The target is a DUF2442 domain-containing protein from Hyphomicrobiales.

Target sequence: MNGTASTTDDVISVGQPLPRMAAVQVSDGRRVHVTWRNGRSVLVDLAPVFLSHRHFIPLRNNDELFQTVRVNDDGVALEWDGGIELTAEWIERLPVAGMDNAEFRQVMSALDLTLDGMAAQLEVSRRLVAQFRGSKPIPNYIALAVRYLAEHGSAPAAPEPNNNYTEARLSA

Starting binder: MEVRVRRLGENAYLVEVNDGKTIVYINSPLVRVDVSDGYVHIVAEGNITRGPDGDIYIDAKDSRLFRYIKLPLER

A model of the two together, with the target as the first chain:
């Protein structure tokens, strides 16, 4: 548990911040993009959570209900119609899922990569990159490579991009 | 002063809000408390029940849901 001080006496410290979300967007299936208030956005698959507890049965197979998701006013939970909640604390503990095609397109745009440029970076065909920009499911090994490029850049082309990989250090 | 969190046992915690005007009794393996925007925010795994005097009980018995409570602070 976080918040354990120097001993086992006080497991919880007053003032330890709860994780807080700023936004949520539905991806596909039961995956969502969660943007935390520190600006980081991650893809998370909620299906395992929905399968693990009866509270979430209505969300397992009801796409319309699932689409009602929103971040609550305090950012500490996702909410769905019907009074179903999932706390940010639980979401933060879930593994980061793969990558959807919208995220793949966004990385290409942010890095100003053409089809040929991304193909060269990933060492795959131009055709396969075009498919990933479209609707082809992105394998996890591609998602890892693309996230690496997003964090470190493709090459030192122009000297103007922001300092994405130093942002977390500054906020701490 | 306004919020005090005490560990009473392995999974047992007590949160006193506003000098004890509101007390939250927690029996849960996971608890987080923070203070912001004039509120105390509590997340814990468990079911929430309320006692006749307004005290709040969170108990993880037979529940693995994370629950959230927001309580206003005086002043």
């Amino acid at each position: 548990m976080n918040g354990t001080a120097s001993t086992t006496d006080d497991v919880i410290s007053v003032g330890q911040p709860l994780p807080r979300m700023a936004a949520v967007q539905v991806s596909d299936g039961r995956r969502v993009h969660v943007t935390w208030r520190n600006g980081r956005s991650v893809l998370v698959d909620l299906a395992p959570v929905f399968l693990s507890h009866r509270h979430f049965i209505p969300l397992r197979n009801n796409d319309e209900l699932f689409q009602t998701v929103r971040v609550n006013d305090d950012g500490v939970a996702l909410e769905w119609d019907g009074g179903i909640e999932l706390t940010a604390e639980w979401i933060e503990r879930l593994p980061v899922a793969g990558m959807d095609n919208a995220e793949f397109r966004q990385v290409m745009s942010a890095l100003d990569l053409t089809l040929d440029g991304m193909a060269a970076q990933l060492e795959v065909s131009r055709r396969l990159v075009a498919q990933f920009r479209g609707s082809k499911p992105i394998p996890n090994y591609i998602a890892l490579a693309v996230r690496y490029l997003a964090e470190h850049g493709s090459a030192p082309a122009a000297p103007e991009p922001n300092n994405n990989y130093t942002e977390a250090r500054l906020s701490a | 002063m306004e919020v005090r969190v005490r560990r009473l046992g392995e999974n047992a915690y007590l949160v006193e809000v506003n000098d004890g005007k509101t007390i939250v009794y927690i029996n849960s393996p996971l608890v987080r408390v923070d203070v912001s925007d004039g509120y105390v925010h509590i997340v814990a795994e468990g079911n929430i029940t309320r006692g006749p005097d307004g005290d709040i009980y969170i108990d993880a018995k037979d529940s693995r849901l994370f629950r959230y409570i927001k309580l206003p602070l005086e002043r």

All structures and binding changes here are computed predictions, not laboratory measurements.

## Mutant 1

The starting binder is the first template. Its loop residue P29 has no stable target contact, and its R67 grazes target T87. Does P29I/R67L compromise recognition of the target?

Yes, predicted recognition suffers, and the binder cannot be placed reliably. The sparse original contacts do not explain this, though proline may help shape the loop.

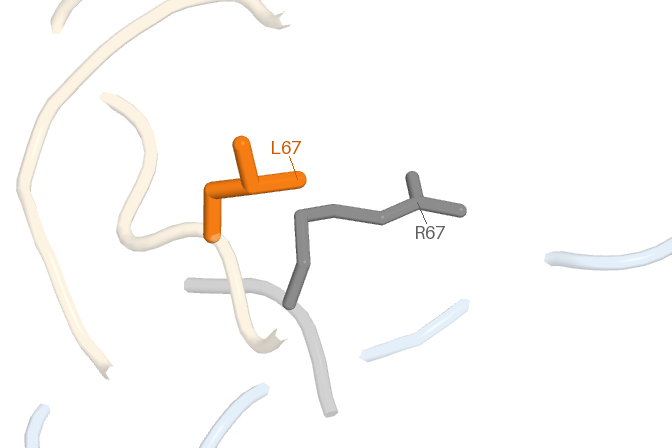
R67L, with the old side chain gray and the new one orange; target residues, blue elsewhere, are too distant to draw. Dashes in these pictures mark polar contacts in a single prediction; the text goes by what most predictions agree on, which may be fewer bonds.

## Mutant 2

Binder L30 rests against target E89 and R93, and binder F66 against target T87, E89 and W90. Is binding worse or better with L30Y/F66L?

Worse, by prediction, with no dependable bound arrangement. Tyrosine may crowd the target helix, or leucine may fit it poorly.

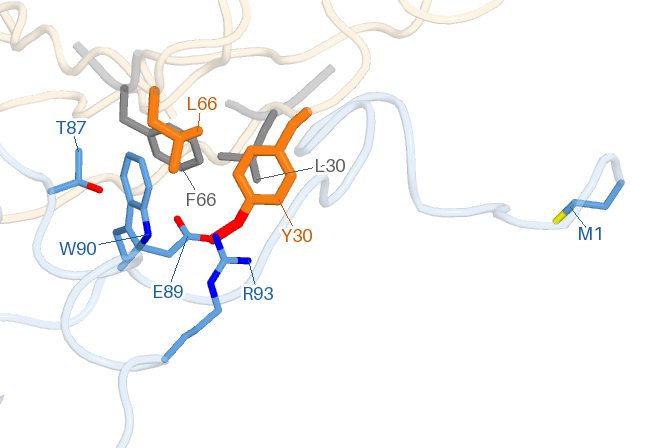
L30Y/F66L with target T87, E89, W90 and R93.

## Mutant 3

Binder R6 brushes target D10, while binder K70 forms a salt bridge with target D74. In which direction does R6V/K70R shift affinity?

Downward; predicted affinity drops, and the binder's placement becomes uncertain. K70R keeps its charge, so losing the positive charge near D10 is a plausible cause, but neither edit is tested alone.

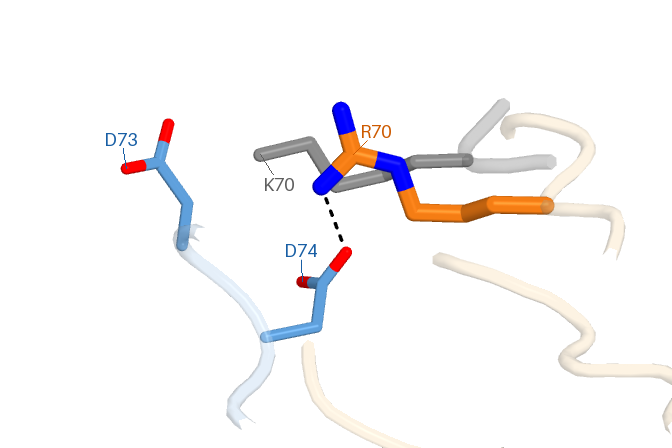
K70R with target D73 and D74.

## Mutant 4

V3, on the binder's first strand, makes no lasting target contact. Does V3M improve binding?

No; modelled binding is neither better nor worse. Methionine only skims target I12, probably burying too little surface to matter, despite some contact changes elsewhere.

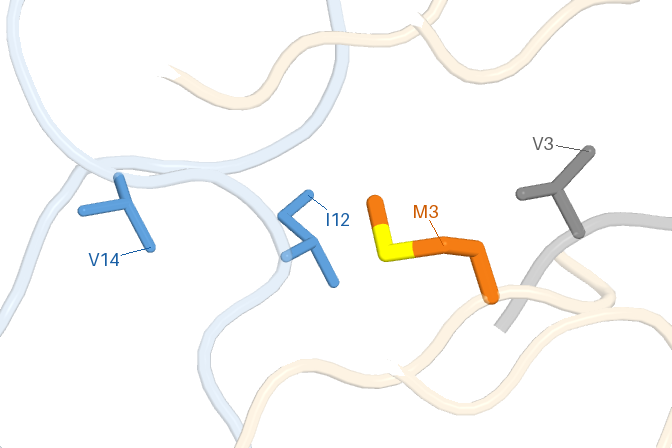
V3M with target I12 and V14.

## Mutant 5

On binder strand 4, D34 touches target P17 and L18, hydrogen-bonds to the L18 backbone and pairs with target R20. Binder S36 hydrogen-bonds to R20. What is the effect of D34E/S36Y?

Favourable: predicted binding improves, and this mutant becomes the template. E34 preserves the aspartate's interactions, while Y36 lies against R20 and hydrogen-bonds to target R37. Tyrosine's ring and reach may explain the gain, although either edit could contribute.

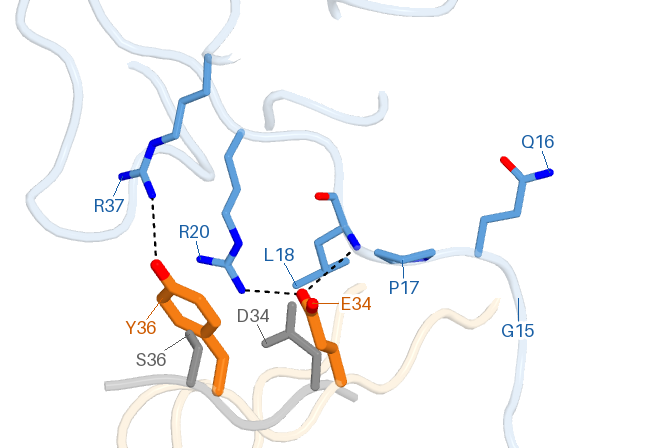
D34E/S36Y with target P17, L18, R20 and R37.

## Mutant 6

On binder strand 8, F66 covers target T87, E89, W90 and R93. Binder Y68 touches target V76 and hydrogen-bonds to target D74. Suppose F66M/Y68K were present: would this be a poorer binder?

Yes, a far poorer one is predicted, with no trustworthy placement. Exchanging both rings for flexible chains probably sacrifices packing, and lysine may suit nonpolar V76 badly.

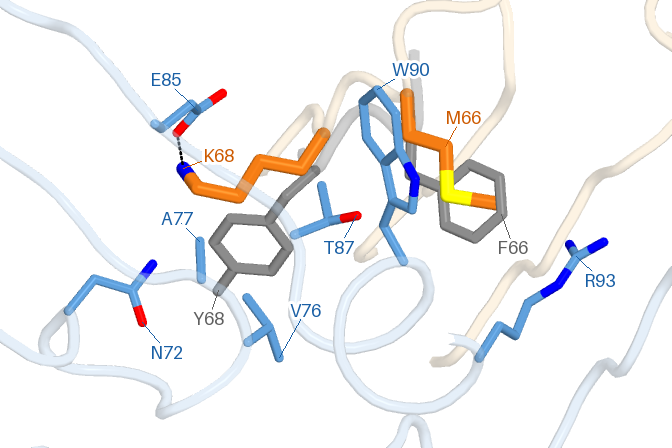
F66M/Y68K with target V76, T87, W90 and R93.

## Mutant 7

On binder strand 4, L30 contacts target E89, and its neighbour V31 contacts target V14. Does L30E/V31I compromise recognition?

No, computed recognition is essentially unaffected, and the template stays. E30 forms a salt bridge with target R93, while I31 loses hold of V14. These changes may cancel, or each may matter little.

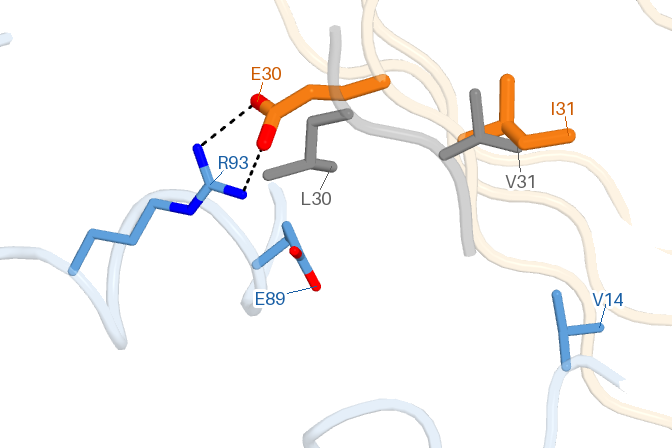
L30E/V31I with target V14, E89 and R93.

## Mutant 8

Binder R32 lies against target L18 and forms a salt bridge with target E89, close to the target's positive R93. Binder loop residue R64 touches target H53. Is binding worse or better with R32Q/R64L?

Worse, in the prediction. Q32 touches target S13, L18 and E89, and L64 still meets H53. The binder shifts, moving its V33 backbone hydrogen bond from target V14 to G15. The lost salt bridge is a likely cause, though R64L may contribute.

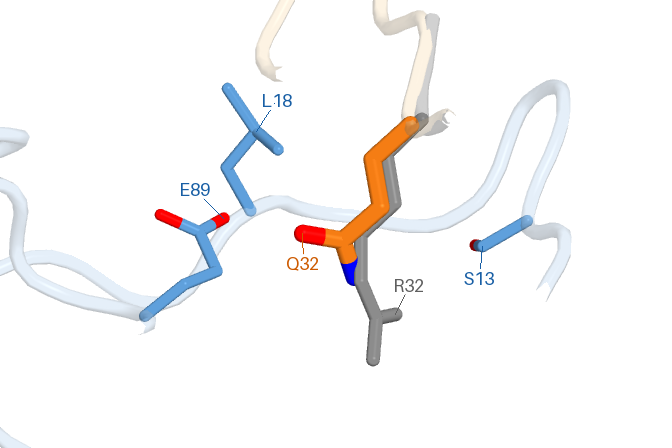
R32Q with target S13, L18 and E89, the old binder overlaid on the new pose.

## Mutant 9

H41, on binder strand 5, sits against target L18 and D74. Which way does H41F move affinity?

Upward; affinity is expected to rise, and H41F joins the template. F41 keeps both contacts and adds target R20. As the binder resettles, its V33 backbone bond moves from target V14 to G15, and its Y68 hydrogen bond from target D74 to N72. A nonpolar ring probably suits L18 and the hydrocarbon stretch of R20 better than histidine does.

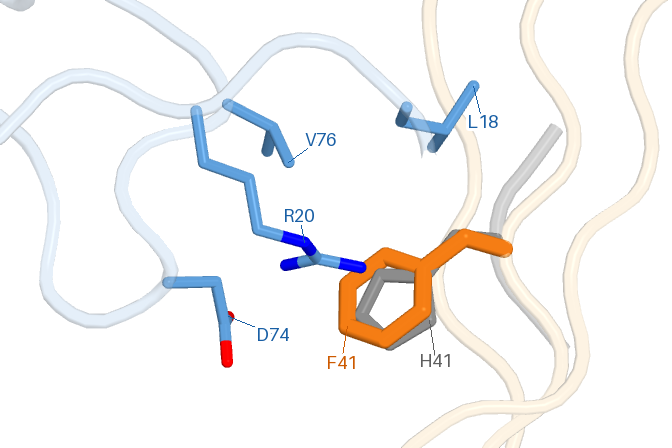
H41F with target L18, R20, D74 and V76.

## Mutant 10

Binder loop residue N11 has no regular partner, and binder L30 now only grazes target V11, E89 and R93. Is N11H/L30Q an improvement?

No; predicted binding is about the same. H11 stays unengaged, and Q30 hydrogen-bonds to R93. That bond may merely replace bonds to water.

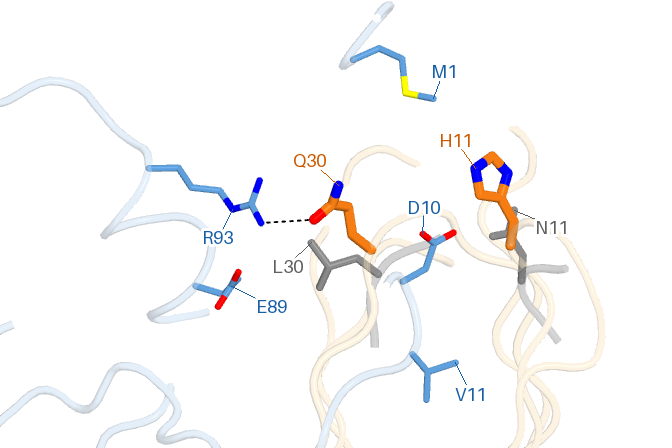
N11H/L30Q with target D10, V11, E89 and R93.

## Mutant 11

Binder F41 contacts target L18, R20 and D74, while binder F66 contacts target T87, E89, W90 and R93. How would you characterise the effect of F41M/F66I?

Very unfavourable: modelled binding suffers greatly. In a shifted arrangement, M41 trades R20 for target V76, and I66 loses R93 but makes a backbone hydrogen bond to T87. Losing the ring at binder position 41 may be costly, but this pair cannot assign blame.

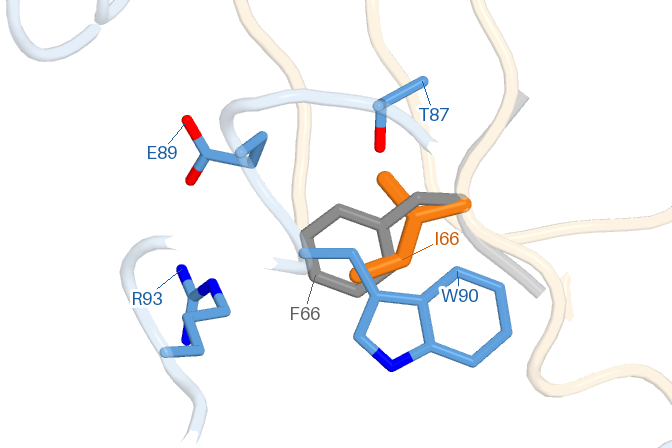
F66I with target T87, E89, W90 and R93, the old binder overlaid on the new pose.

## Mutant 12

Binder loop residue L65 nestles among target H53, H55, F56 and W90. Its neighbour F66 meets target T87, E89, W90 and R93. Would L65I/F66I make this a poorer binder?

No, a far better one is predicted, and it becomes the template. The binder shifts: I65 retains H53, H55 and W90, while I66 lies against E89 and W90 and makes a backbone hydrogen bond to T87. Beta-branched isoleucines may favour the extended backbone that supports this bond. Mutant 11 shares F66I and the bond, suggesting that F41M does the damage there or that I66 needs I65.

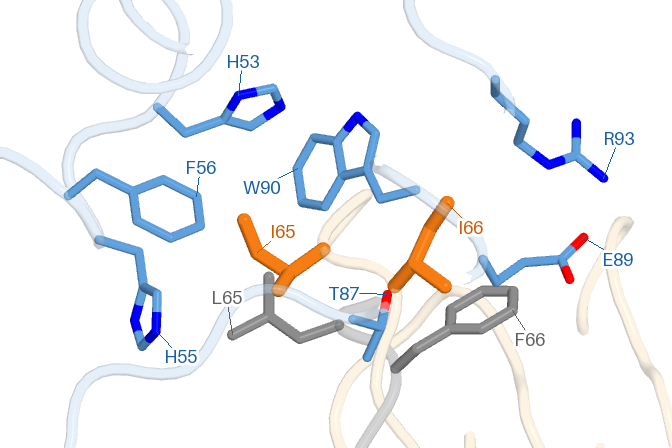
L65I/F66I with target H53, H55, F56, T87, E89 and W90.

## Mutant 13

Binder L30 now leans on target R93. Does L30K compromise recognition?

Yes, predicted recognition is compromised. K30 still touches R93, bringing positive charges together, and the binder shifts. Repulsion is the likely reason, consistent with the tolerance of glutamate and glutamine here in earlier pairs.

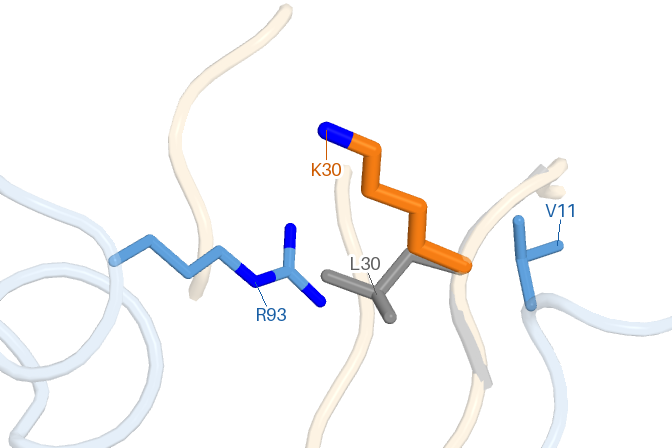
L30K with target V11 and R93, the old binder overlaid on the new pose.

## Mutant 14

The binder's N-terminal M1 has no persistent target contact. In which direction does M1I shift affinity?

Neither; computed affinity is about unchanged. Isoleucine also finds no partner, presumably because this end lies outside the interface.

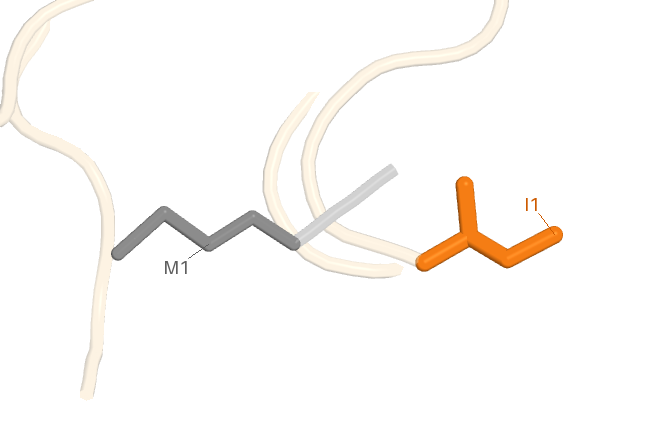
M1I, with no target residue near enough to draw.

## Mutant 15

Binder F41 sits among target L18, R20, D74 and V76, whereas binder loop residue A60 has no stable partner. Does F41H/A60E improve binding?

No, a large regression is predicted. H41 retains only D74, and E60 is unengaged. Binder V33, I66 and Y68 lose their hydrogen bonds to target G15, T87 and N72, respectively. Together with mutant 9, this suggests that F41 anchors the wider interface, although A60E is not tested separately.

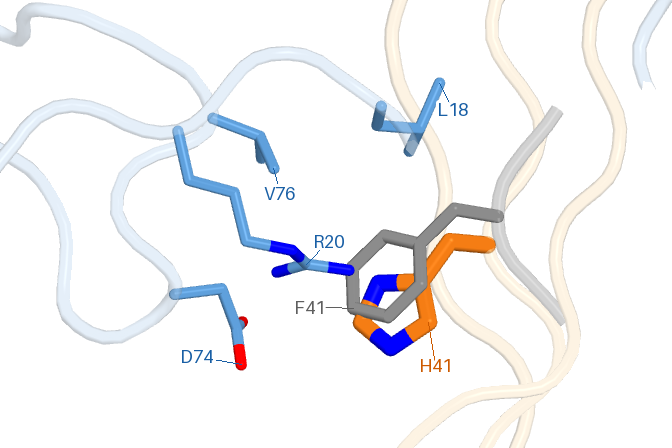
F41H with target L18, R20, D74 and V76.

## Mutant 16

V5, on binder strand 1, lightly touches target D10 and V11. What effect does V5H have?

Neutral: predicted binding is essentially unaltered, so the template stays. Binder H5 and V33 gain contact with target V14, while binder F41 loses target R20. The exchange may simply balance out.

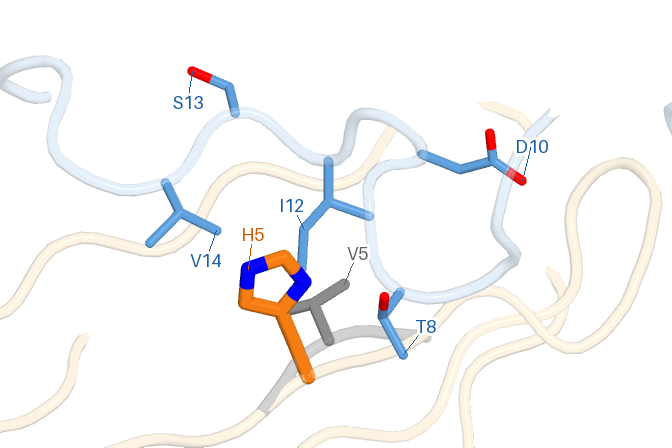
V5H with target D10, I12, S13 and V14.

## What the target wants

The best design by prediction is mutant 12, which carries D34E/S36Y/H41F/L65I/F66I. It ranks far above the start and has a confidently modelled interface.

Final sequence: MEVRVRRLGENAYLVEVNDGKTIVYINSPLVRVEVYDGYVFIVAEGNITRGPDGDIYIDAKDSRIIRYIKLPLER

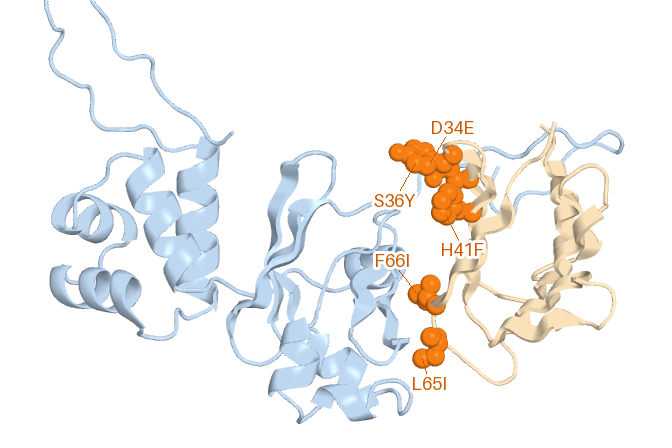
The final complex, with the target pale blue, the binder pale orange and side chains that differ from the start as orange spheres.

The predictions favour a nonpolar aromatic ring at binder position 41, against target L18, R20, D74 and V76, with binder V43 also covering L18. They favour isoleucines together at binder positions 65 and 66, around target W90, and the binder pair E34 and Y36, facing target R20 and R37.

Around these, the preferred design keeps salt bridges from binder R6, R32 and K70 to target D10, E89 and D74, respectively. Binder V33 pairs its backbone with target G15, and binder Y68 offers a ring to target V76 and a hydrogen bond to target N72.

The predictions argue against histidine at binder position 41 and positive charge at position 30, where leucine, glutamine and glutamate appear acceptable. Paired edits also suggest caution in replacing binder R6, P29, R32 or Y68. The edits at binder positions 1, 3 and 5 bring no predicted gain.